# A nanobody against a Bacteroidota cupin protein

The target was a cupin type-2 domain-containing protein from Bacteroidota.

Target sequence: MKNTAKELQSIPIESTDINTIREVYNFTRTIEGKELSSFNLIRFIVNPDSLSDLDRHEAKEYWYFAKGNGLLYINGNEVQAKEGEVYFFDSLVTHQVKNLSHETNLEILSIWW

Starting nanobody: DVQLVESGGGLVQPGGSLRLSCAASGRTSSFYAVGWFRQAPGKAREFVVAINWNGDTEDAVSLEGRFTISRDNAKNTVYLQINSLRPEDTAVYYCASTSSFKSIDVSLEENYIYWGQGTLVTVSS

Computed backbone of the complex, before any changes:
């Protein structure tokens, strides 16, 4: 079975204090003449002692904690998020994370659609 | 984390024009899409026009192109030019910003996290 990927795109990454690097990938696949639903992939970093931007949007999103731990706020409620865990944010659920480490980056892989 | 301040409101005669400004400060890395909304006395707040960080715009069809939005990313400022003003345009005008490019429907008020305090536009003879 072959999947056809469309051209990967990136968006400008601007960091003023907290999020250093974002990479955005858009994937569209066609199997047997039918186009599968697309999704986007972002990798981002939260610096030590830093708080990510507060976010809320209609797109649905998963966060995979690829490296490090954080204090995750979901609609303002605190959750201790650990490396290897996955969290789901349904449409318009606010989300934000604090990197509690003083020395190492928190790295999150996000999938959203 | 973003503070928005509107300015430029005032009293104007029908047929006149006004230019509103929305200046952002703070974590301006979250200043992605900017929308203008308005609320007339006794009415629900309604979408007017929005501009994405890349310059693409969307306006409410009912406003017949009288509202033009532009942005100056170097100054973190968005402008709203209102032409051919009518008495029904009298409202408090609010500037608002989304936090990310993941907000697909820029006309949807719920996608806007940051809001200014509003500036009053009064159109009367």
């Amino acid at each position: 079975m072959k999947n056809t990927a469309k051209e990967l795109q990136s968006i400008p990454i601007e960091s003023t204090d907290i999020n250093t690097i974002r990479e955005v990938y858009n994937f569209t696949r066609t199997i047997e003449g039918k186009e599968l639903s697309s999704f986007n992939l972002i990798r981002f970093i939260v610096n030590p002692d830093s708080l990510s931007d507060l976010d809320r949007h209609e797109a649905k999103e998963y966060w995979y904690f690829a490296k490090g731990n954080g204090l995750l706020y979901i609609n303002g409620n605190e959750v201790q998020a650990k490396e290897g865990e996955v969290y789901f944010f349904d449409s318009l659920v606010t989300h934000q994370v604090k990197n509690l480490s003083h020395e190492t980056n928190l790295e999150i892989l996000s999938i959203w659609w | 984390d973003v503070q928005l301040v509107e300015s430029g409101g005032g009293l104007v005669q029908p047929g006149g024009s006004l230019r509103l400004s929305c200046a952002a400060s703070g974590r301006t890395s979250s200043f992605y899409a900017v929308g203008w909304f308005r609320q007339a006395p006794g009415k629900a707040r309604e979408f007017v026009v929005a501009i994405n960080w890349n310059g693409d715009t969307e306006d409410a069809v009912s406003l017949e192109g009288r509202f033009t939005i532009s942005r100056d990313n170097a100054k973190n400022t968005v402008y709203l030019q209102i032409n051919s003003l009518r008495p029904e345009d009298t409202a408090v005008y609010y500037c608002a910003s989304t936090s990310s490019f993941k907000s697909i429907d820029v006309s949807l008020e719920e996608n806007y996290i940051y809001w200014g305090q509003g500036t009053l536009v009064t159109v009367s003879s």

The target's site combined a hydrophobic patch (Ile11, Val24, Ile42 and Trp112), a strand glutamate (Glu61) and a largely polar loop running from Asp53 to Ala59. The nanobody approached it mainly through its third binding loop, CDR3, with help from CDR1. Residues are numbered sequentially along each chain.

None of these binders was made or assayed; all structures and binding effects were computed. Each design was built on the best one so far, the incumbent, and compared with it.

## Lys102Arg

Binder Lys102, in CDR3, lay against target His57 and Trp112 and formed a salt bridge with Glu61. Put simply, arginine was predicted to hold the target about as well, and the incumbent stayed.

Arg102 bridged to both target Asp55 and Glu61, but binder Ser99 lost its hydrogen bond to Asp55. The broader charged group may simply have traded one interaction for another.

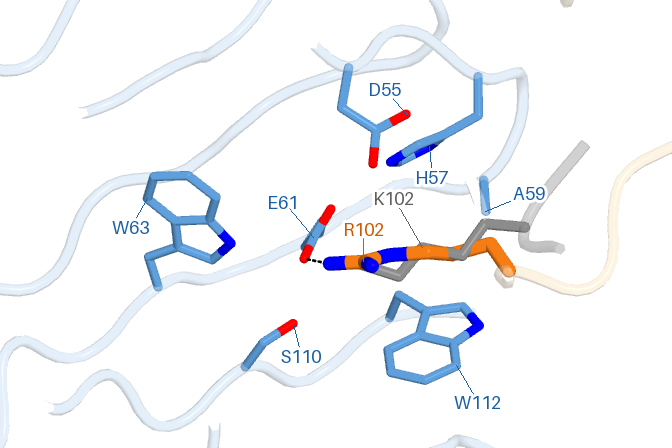
Lys102Arg, with the old side chain gray, the new one orange, and target residues including Asp55, His57, Glu61 and Trp112 blue. These views use one predicted model apiece and draw its polar contacts as dashes; the discussion ignores those that don't recur across predictions.

## Arg27Lys, Ser29Thr and Ile113Leu

In CDR1, Arg27 paired with target Asp17 and Asp53 and hydrogen-bonded to the Leu51 backbone, while Ser29 only grazed the surface. CDR3's Ile113 rested on target Leu54, Asp55 and Arg56. Introducing the three replacements increased predicted affinity, and this design became the incumbent.

Lys27 kept only the Asp53 bridge, Thr29 had no lasting contact, and Leu113 touched Leu54 alone, while binder Phe31 settled onto target Pro12. These sparser contacts did not explain the gain or single out its source.

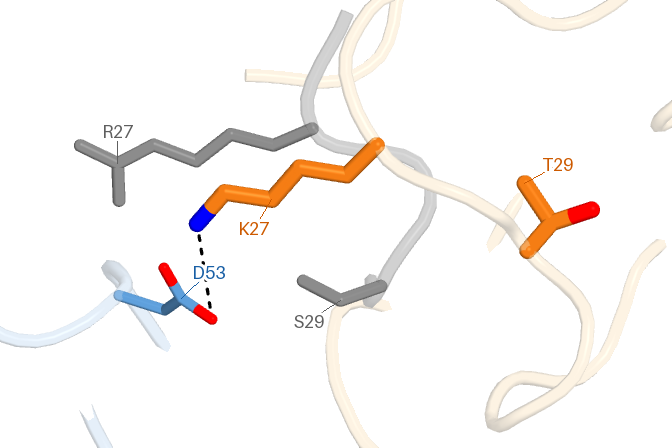
Arg27Lys and Ser29Thr beside target Asp53, with the old binder overlaid on the new pose.

## Ser99Tyr, Ser103Asn and Ile104Val

In CDR3, Ser99 hydrogen-bonded to target Asp55 and the Arg56 backbone; Ser103 and Ile104 merely brushed the same loop. When these replacements were tried, modelled binding dropped sharply, and they were discarded.

The variant could not be placed reliably. Tyrosine may have crowded the target loop, although the other replacements could have contributed.

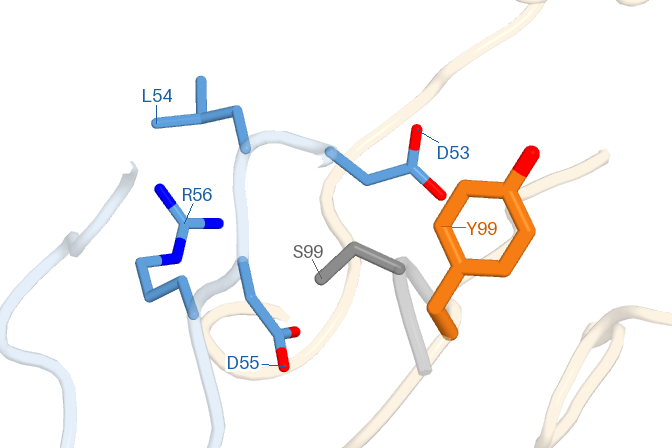
Ser99Tyr overlaid on the earlier pose, beside target Asp53 through Arg56.

## Leu113Glu

Binder Leu113 made a hydrophobic contact with target Leu54. Putting glutamate there was expected to make binding far weaker, so leucine remained.

No dependable pose emerged. A carboxylate would plausibly be unwelcome against a leucine flanked by the target's acidic Asp53 and Asp55.

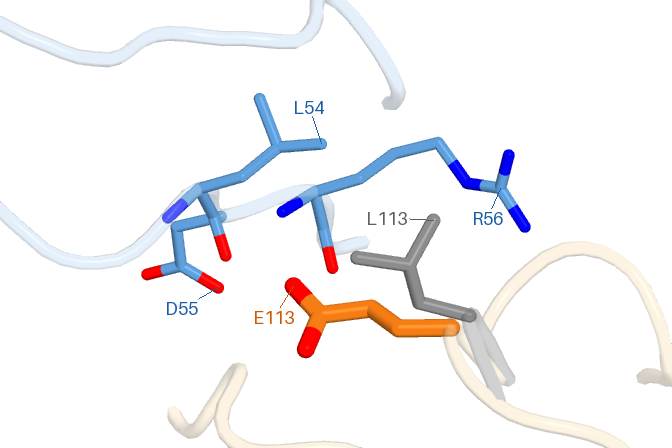
Leu113Glu overlaid on the earlier pose, beside target Leu54, Asp55 and Arg56.

## Leu113Phe

The same binder leucine, resting on target Leu54, was exchanged for an aromatic residue. In short, phenylalanine made the modelled binder hold far less tightly, and the incumbent stood.

Its placement was uncertain. Hydrophobicity alone apparently did not suffice: a broad, rigid ring may have fitted poorly where a branched aliphatic chain had sat.

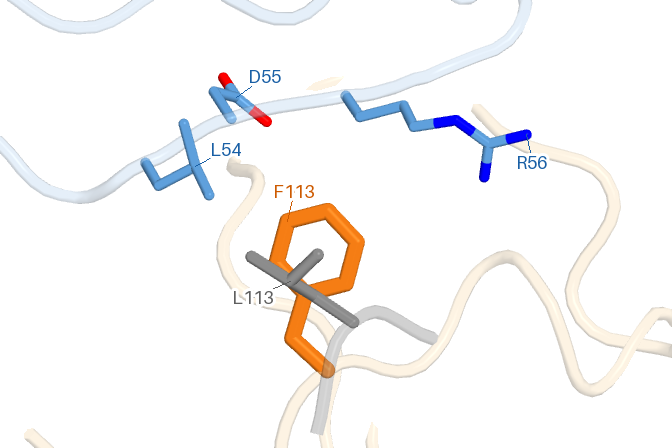
Leu113Phe with target Leu54, Asp55 and Arg56.

## Ser99Arg

Binder Ser99, tucked against target Asp55 and the Arg56 backbone, was now replaced alone. Introducing arginine greatly decreased predicted affinity, and it was not kept.

No trustworthy pose was found. Nearby target aspartates might have welcomed a positive charge, so bulk, which arginine shares with tyrosine, seemed the likelier problem.

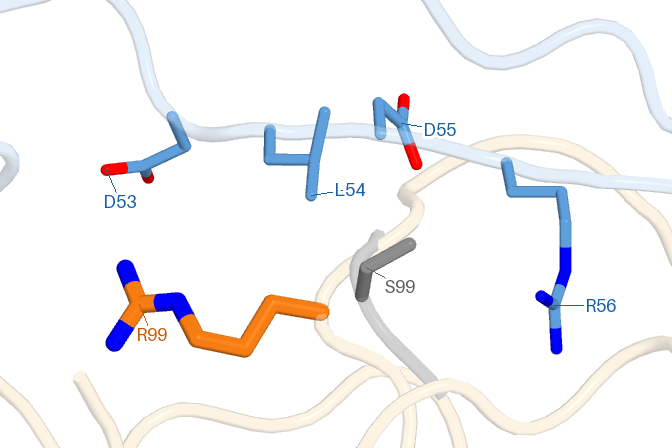
Ser99Arg overlaid on the earlier pose, beside target Asp53 through Arg56.

## Lys27Arg and Leu113Ala

Binder Lys27 formed a salt bridge with target Asp53, and binder Leu113 covered target Leu54. With this pair of replacements, computed binding fell steeply, leaving the incumbent in place.

The new contacts could not be assigned. Because the starting design had accommodated Arg27, suspicion fell on alanine, probably too short to cover Leu54, though its effect was not isolated.

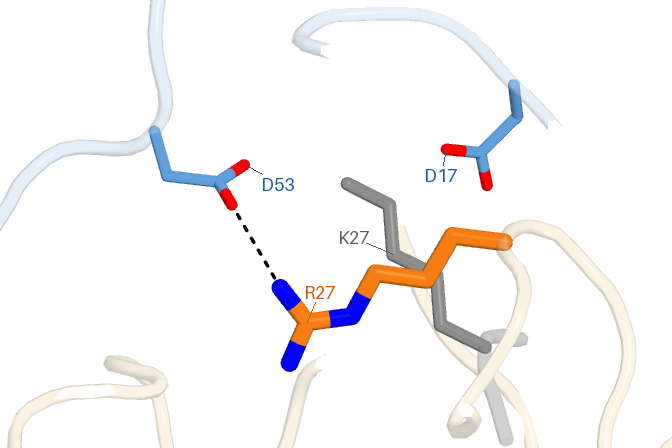
Lys27Arg with target Asp17 and Asp53.

## Ile104Ser and Leu113Ala

Binder Ile104 skimmed target Glu58 and Ala59, while binder Leu113 leaned on target Leu54. Shortening both was expected to make binding much weaker, and neither replacement survived.

Again there was no reliable pose. Two large losses sharing Leu113Ala strengthened the case against alanine, without clearing serine at position 104.

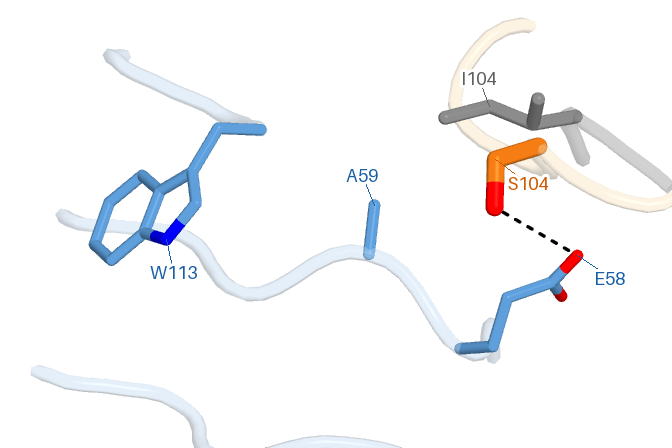
Ile104Ser with target Glu58, Ala59 and Trp113.

## Leu108Met

Leu108, in CDR3, had no persistent contact with the target. Put simply, methionine left the binder's predicted hold about as before, and it was not adopted.

Met108 reached target Glu58, while binder Phe31 slipped off target Pro12. These small changes in packing may have cancelled.

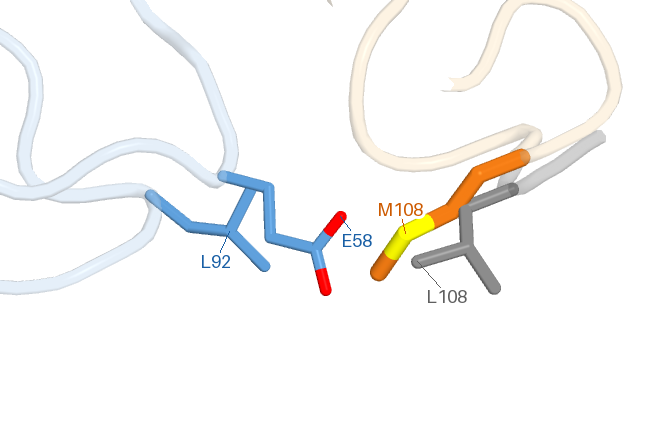
Leu108Met with target Glu58 and Leu92.

## Phe31Leu, Leu108Met and Tyr114Arg

On the binder, Phe31 lay against target Pro12 and Glu14, Leu108 lacked a steady partner, and Tyr114 just reached target Leu54. Introducing all three replacements left predicted affinity essentially unchanged, and the incumbent stayed.

Leu31 and Arg114 made no lasting contacts, Met108 grazed target Glu58 and Leu92, and binder Leu113 gained contact with target Asp55. The Phe31 contact thus appeared either modest in value or compensated.

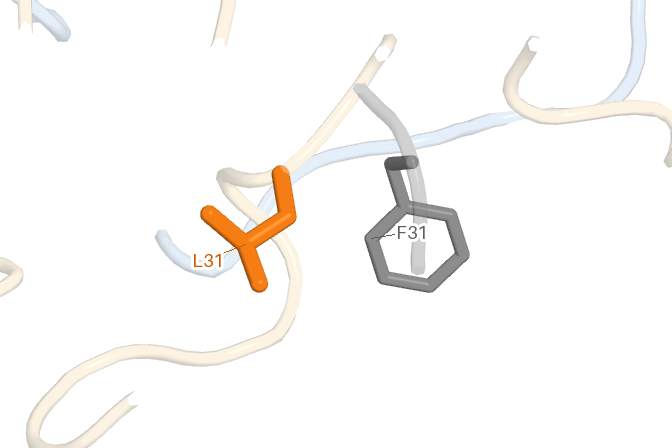
Phe31Leu, with the old binder overlaid on the new pose and no target residue near enough to draw.

## Phe101Trp and Glu110Gln

CDR3's Phe101 sat among target Ile11, Ile42 and Trp112. Binder Glu110 touched target Leu92 and hydrogen-bonded through its own backbone to target Arg56. Adding both replacements was expected to weaken binding, so they were set aside.

The pose was unresolved. Tryptophan may have been too large for the hydrophobic patch, but glutamine's share was unknown.

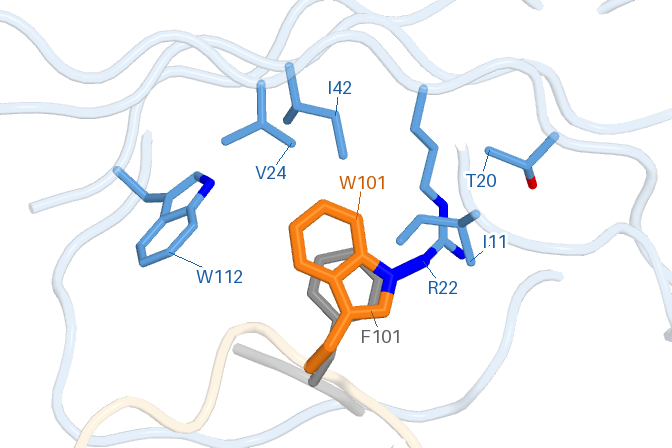
Phe101Trp with target residues including Ile11, Val24, Ile42 and Trp112.

## Tyr32Leu, Phe101Leu and Ile104Gln

On the binder, Tyr32 lightly touched target Asp53, Phe101 occupied the hydrophobic patch, and Ile104 brushed target Glu58 and Ala59. In brief, the replacements loosened the predicted hold and were not retained.

No credible pose showed why. Leucine may have covered the patch less fully than a phenyl ring, although either accompanying replacement could also have mattered.

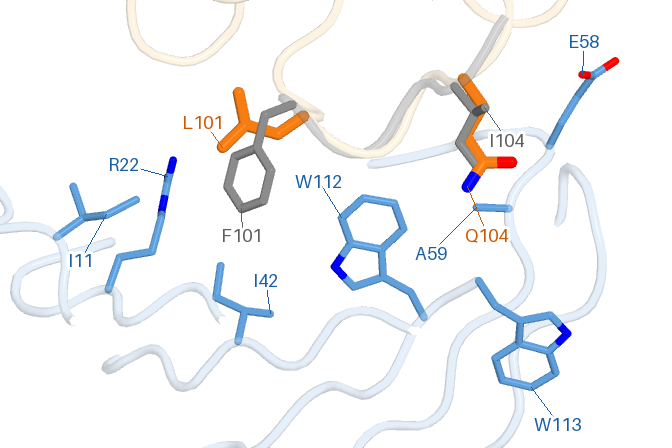
Phe101Leu and Ile104Gln with target residues including Ile11, Ile42, Glu58, Ala59 and Trp112.

## Ser99Gly

Binder Ser99 still hydrogen-bonded to target Asp55 and the Arg56 backbone. When glycine was tried, modelled binding rose, and this design became the incumbent.

Gly99 scarcely touched the target loop, but its neighbour Ser100 gained a backbone hydrogen bond to target Asp55. Removing the side chain may have relieved crowding or freed the backbone to adjust, consistent with the losses seen with tyrosine and arginine.

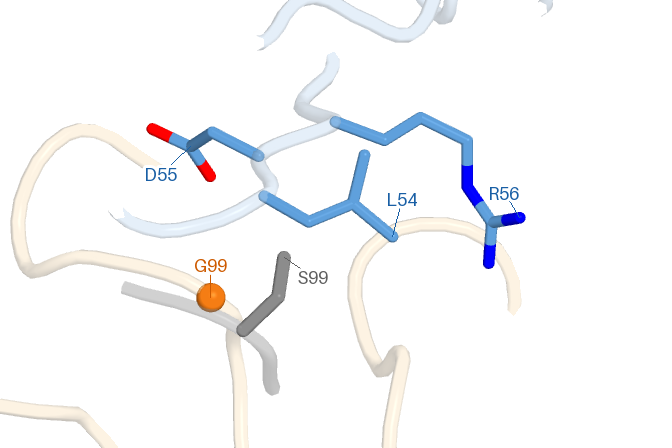
Ser99Gly with target Leu54, Asp55 and Arg56.

## Phe101Pro and Asp105Arg

Binder Phe101 now contacted target Ile11, Val24, Ile42 and Trp112, and the backbone of binder Asp105 hydrogen-bonded to target Glu58. Adding these replacements was expected to make binding weaker, and the incumbent remained.

Pro101 retained only Ile11, and binder Ser100 lost its backbone bond. Arg105 formed a salt bridge with Glu58 and binder Ile104 met target His57, but these gains apparently could not repay the lost hydrophobic packing.

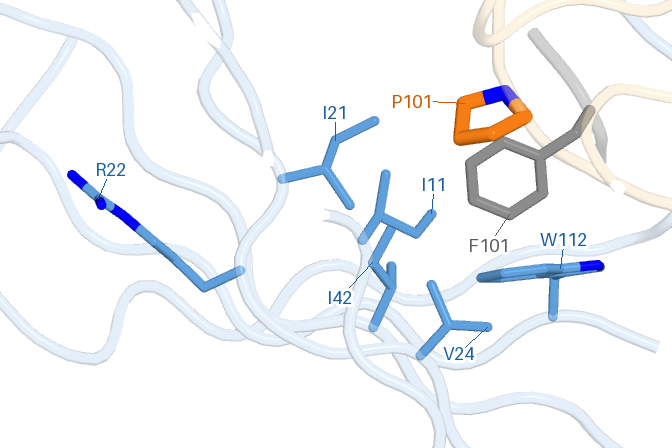
Phe101Pro with target residues including Ile11, Val24, Ile42 and Trp112.

## Phe31Trp

CDR1's Phe31 rested on target Pro12. Put simply, tryptophan was predicted to make the binder stick less tightly, so phenylalanine stayed.

Trp31 found no steady partner, and binder Ser100 lost its backbone bond to target Asp55. Leucine had also surrendered the Pro12 contact, in a design with no net penalty, so the larger ring may have disturbed the binder's loops as well.

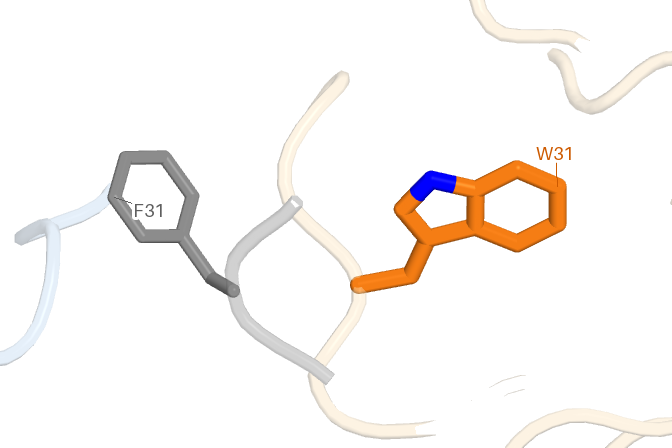
Phe31Trp, with the old binder overlaid on the new pose and no target residue within drawing range.

## Leu108His and Glu110Ser

Binder Leu108 by now lay against target Glu58, while binder Glu110 touched target Leu92 and made a backbone hydrogen bond to Arg56. Introducing both replacements increased predicted affinity, giving a new incumbent.

The binder's His108 and Ser110 each hydrogen-bonded to Glu58, and the serine kept the Leu92 contact, although the backbone bonds from positions 100 and 110 disappeared. Supplying donors to a carboxylate while removing a nearby negative charge probably helped, but neither replacement was examined alone.

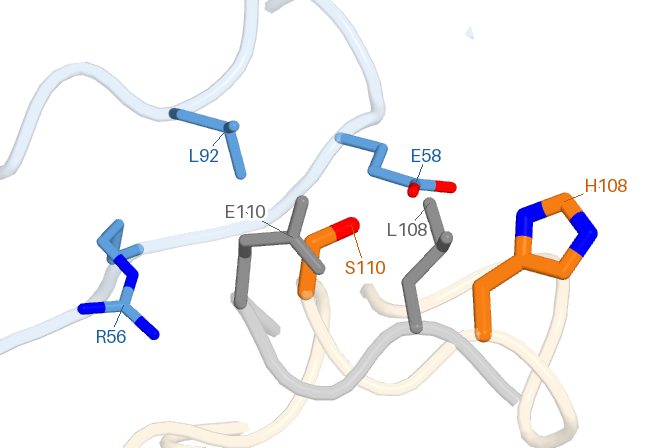
Leu108His and Glu110Ser with target Arg56, Glu58 and Leu92.

## What the target asked of a binder

That design was the best overall, carrying Arg27Lys, Ser29Thr, Ser99Gly, Leu108His, Glu110Ser and Ile113Leu. It was predicted to bind far better than the starting nanobody, with moderate confidence in its interface.

Final sequence: DVQLVESGGGLVQPGGSLRLSCAASGKTTSFYAVGWFRQAPGKAREFVVAINWNGDTEDAVSLEGRFTISRDNAKNTVYLQINSLRPEDTAVYYCASTGSFKSIDVSHESNYLYWGQGTLVTVSS

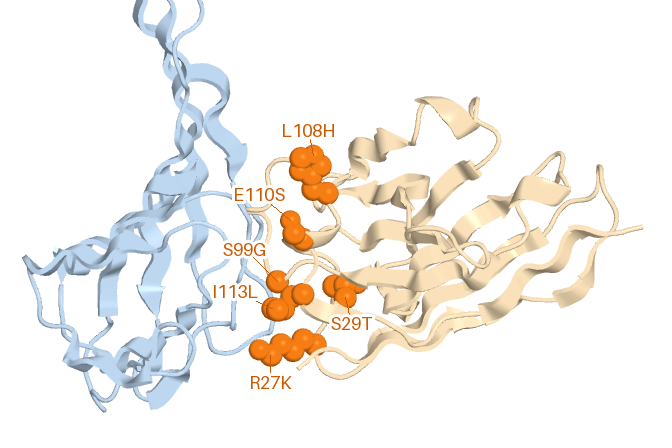
The whole final complex, with the target pale blue, the binder pale orange, and side chains that differ from the start as orange spheres.

The predictions favored an interface carried by CDR3. Binder Phe101 covered the hydrophobic patch, and every design replacing it fared worse, though each carried other replacements too. Lysine or arginine at 102 paired with target Glu61, and Ile104 finally lay against target Ala59, Trp112 and Trp113. Along the target's polar loop, the preferred binder residues were glycine at 99, a branched aliphatic such as leucine at 113, and hydrogen-bond donors at 108, 110 and 111 around target Glu58. CDR1 added support, with Lys27 and Tyr32 engaging target Asp53 and Phe31 resting on target Pro12 and Glu14.

The predictions argued most strongly against bulk at binder position 99 and against glutamate, phenylalanine or probably alanine at 113, and less strongly against tryptophan at 31. Designs that added a salt bridge brought no predicted gain; the favored side chains appeared to be those that suited both the available space and the chemistry opposite them.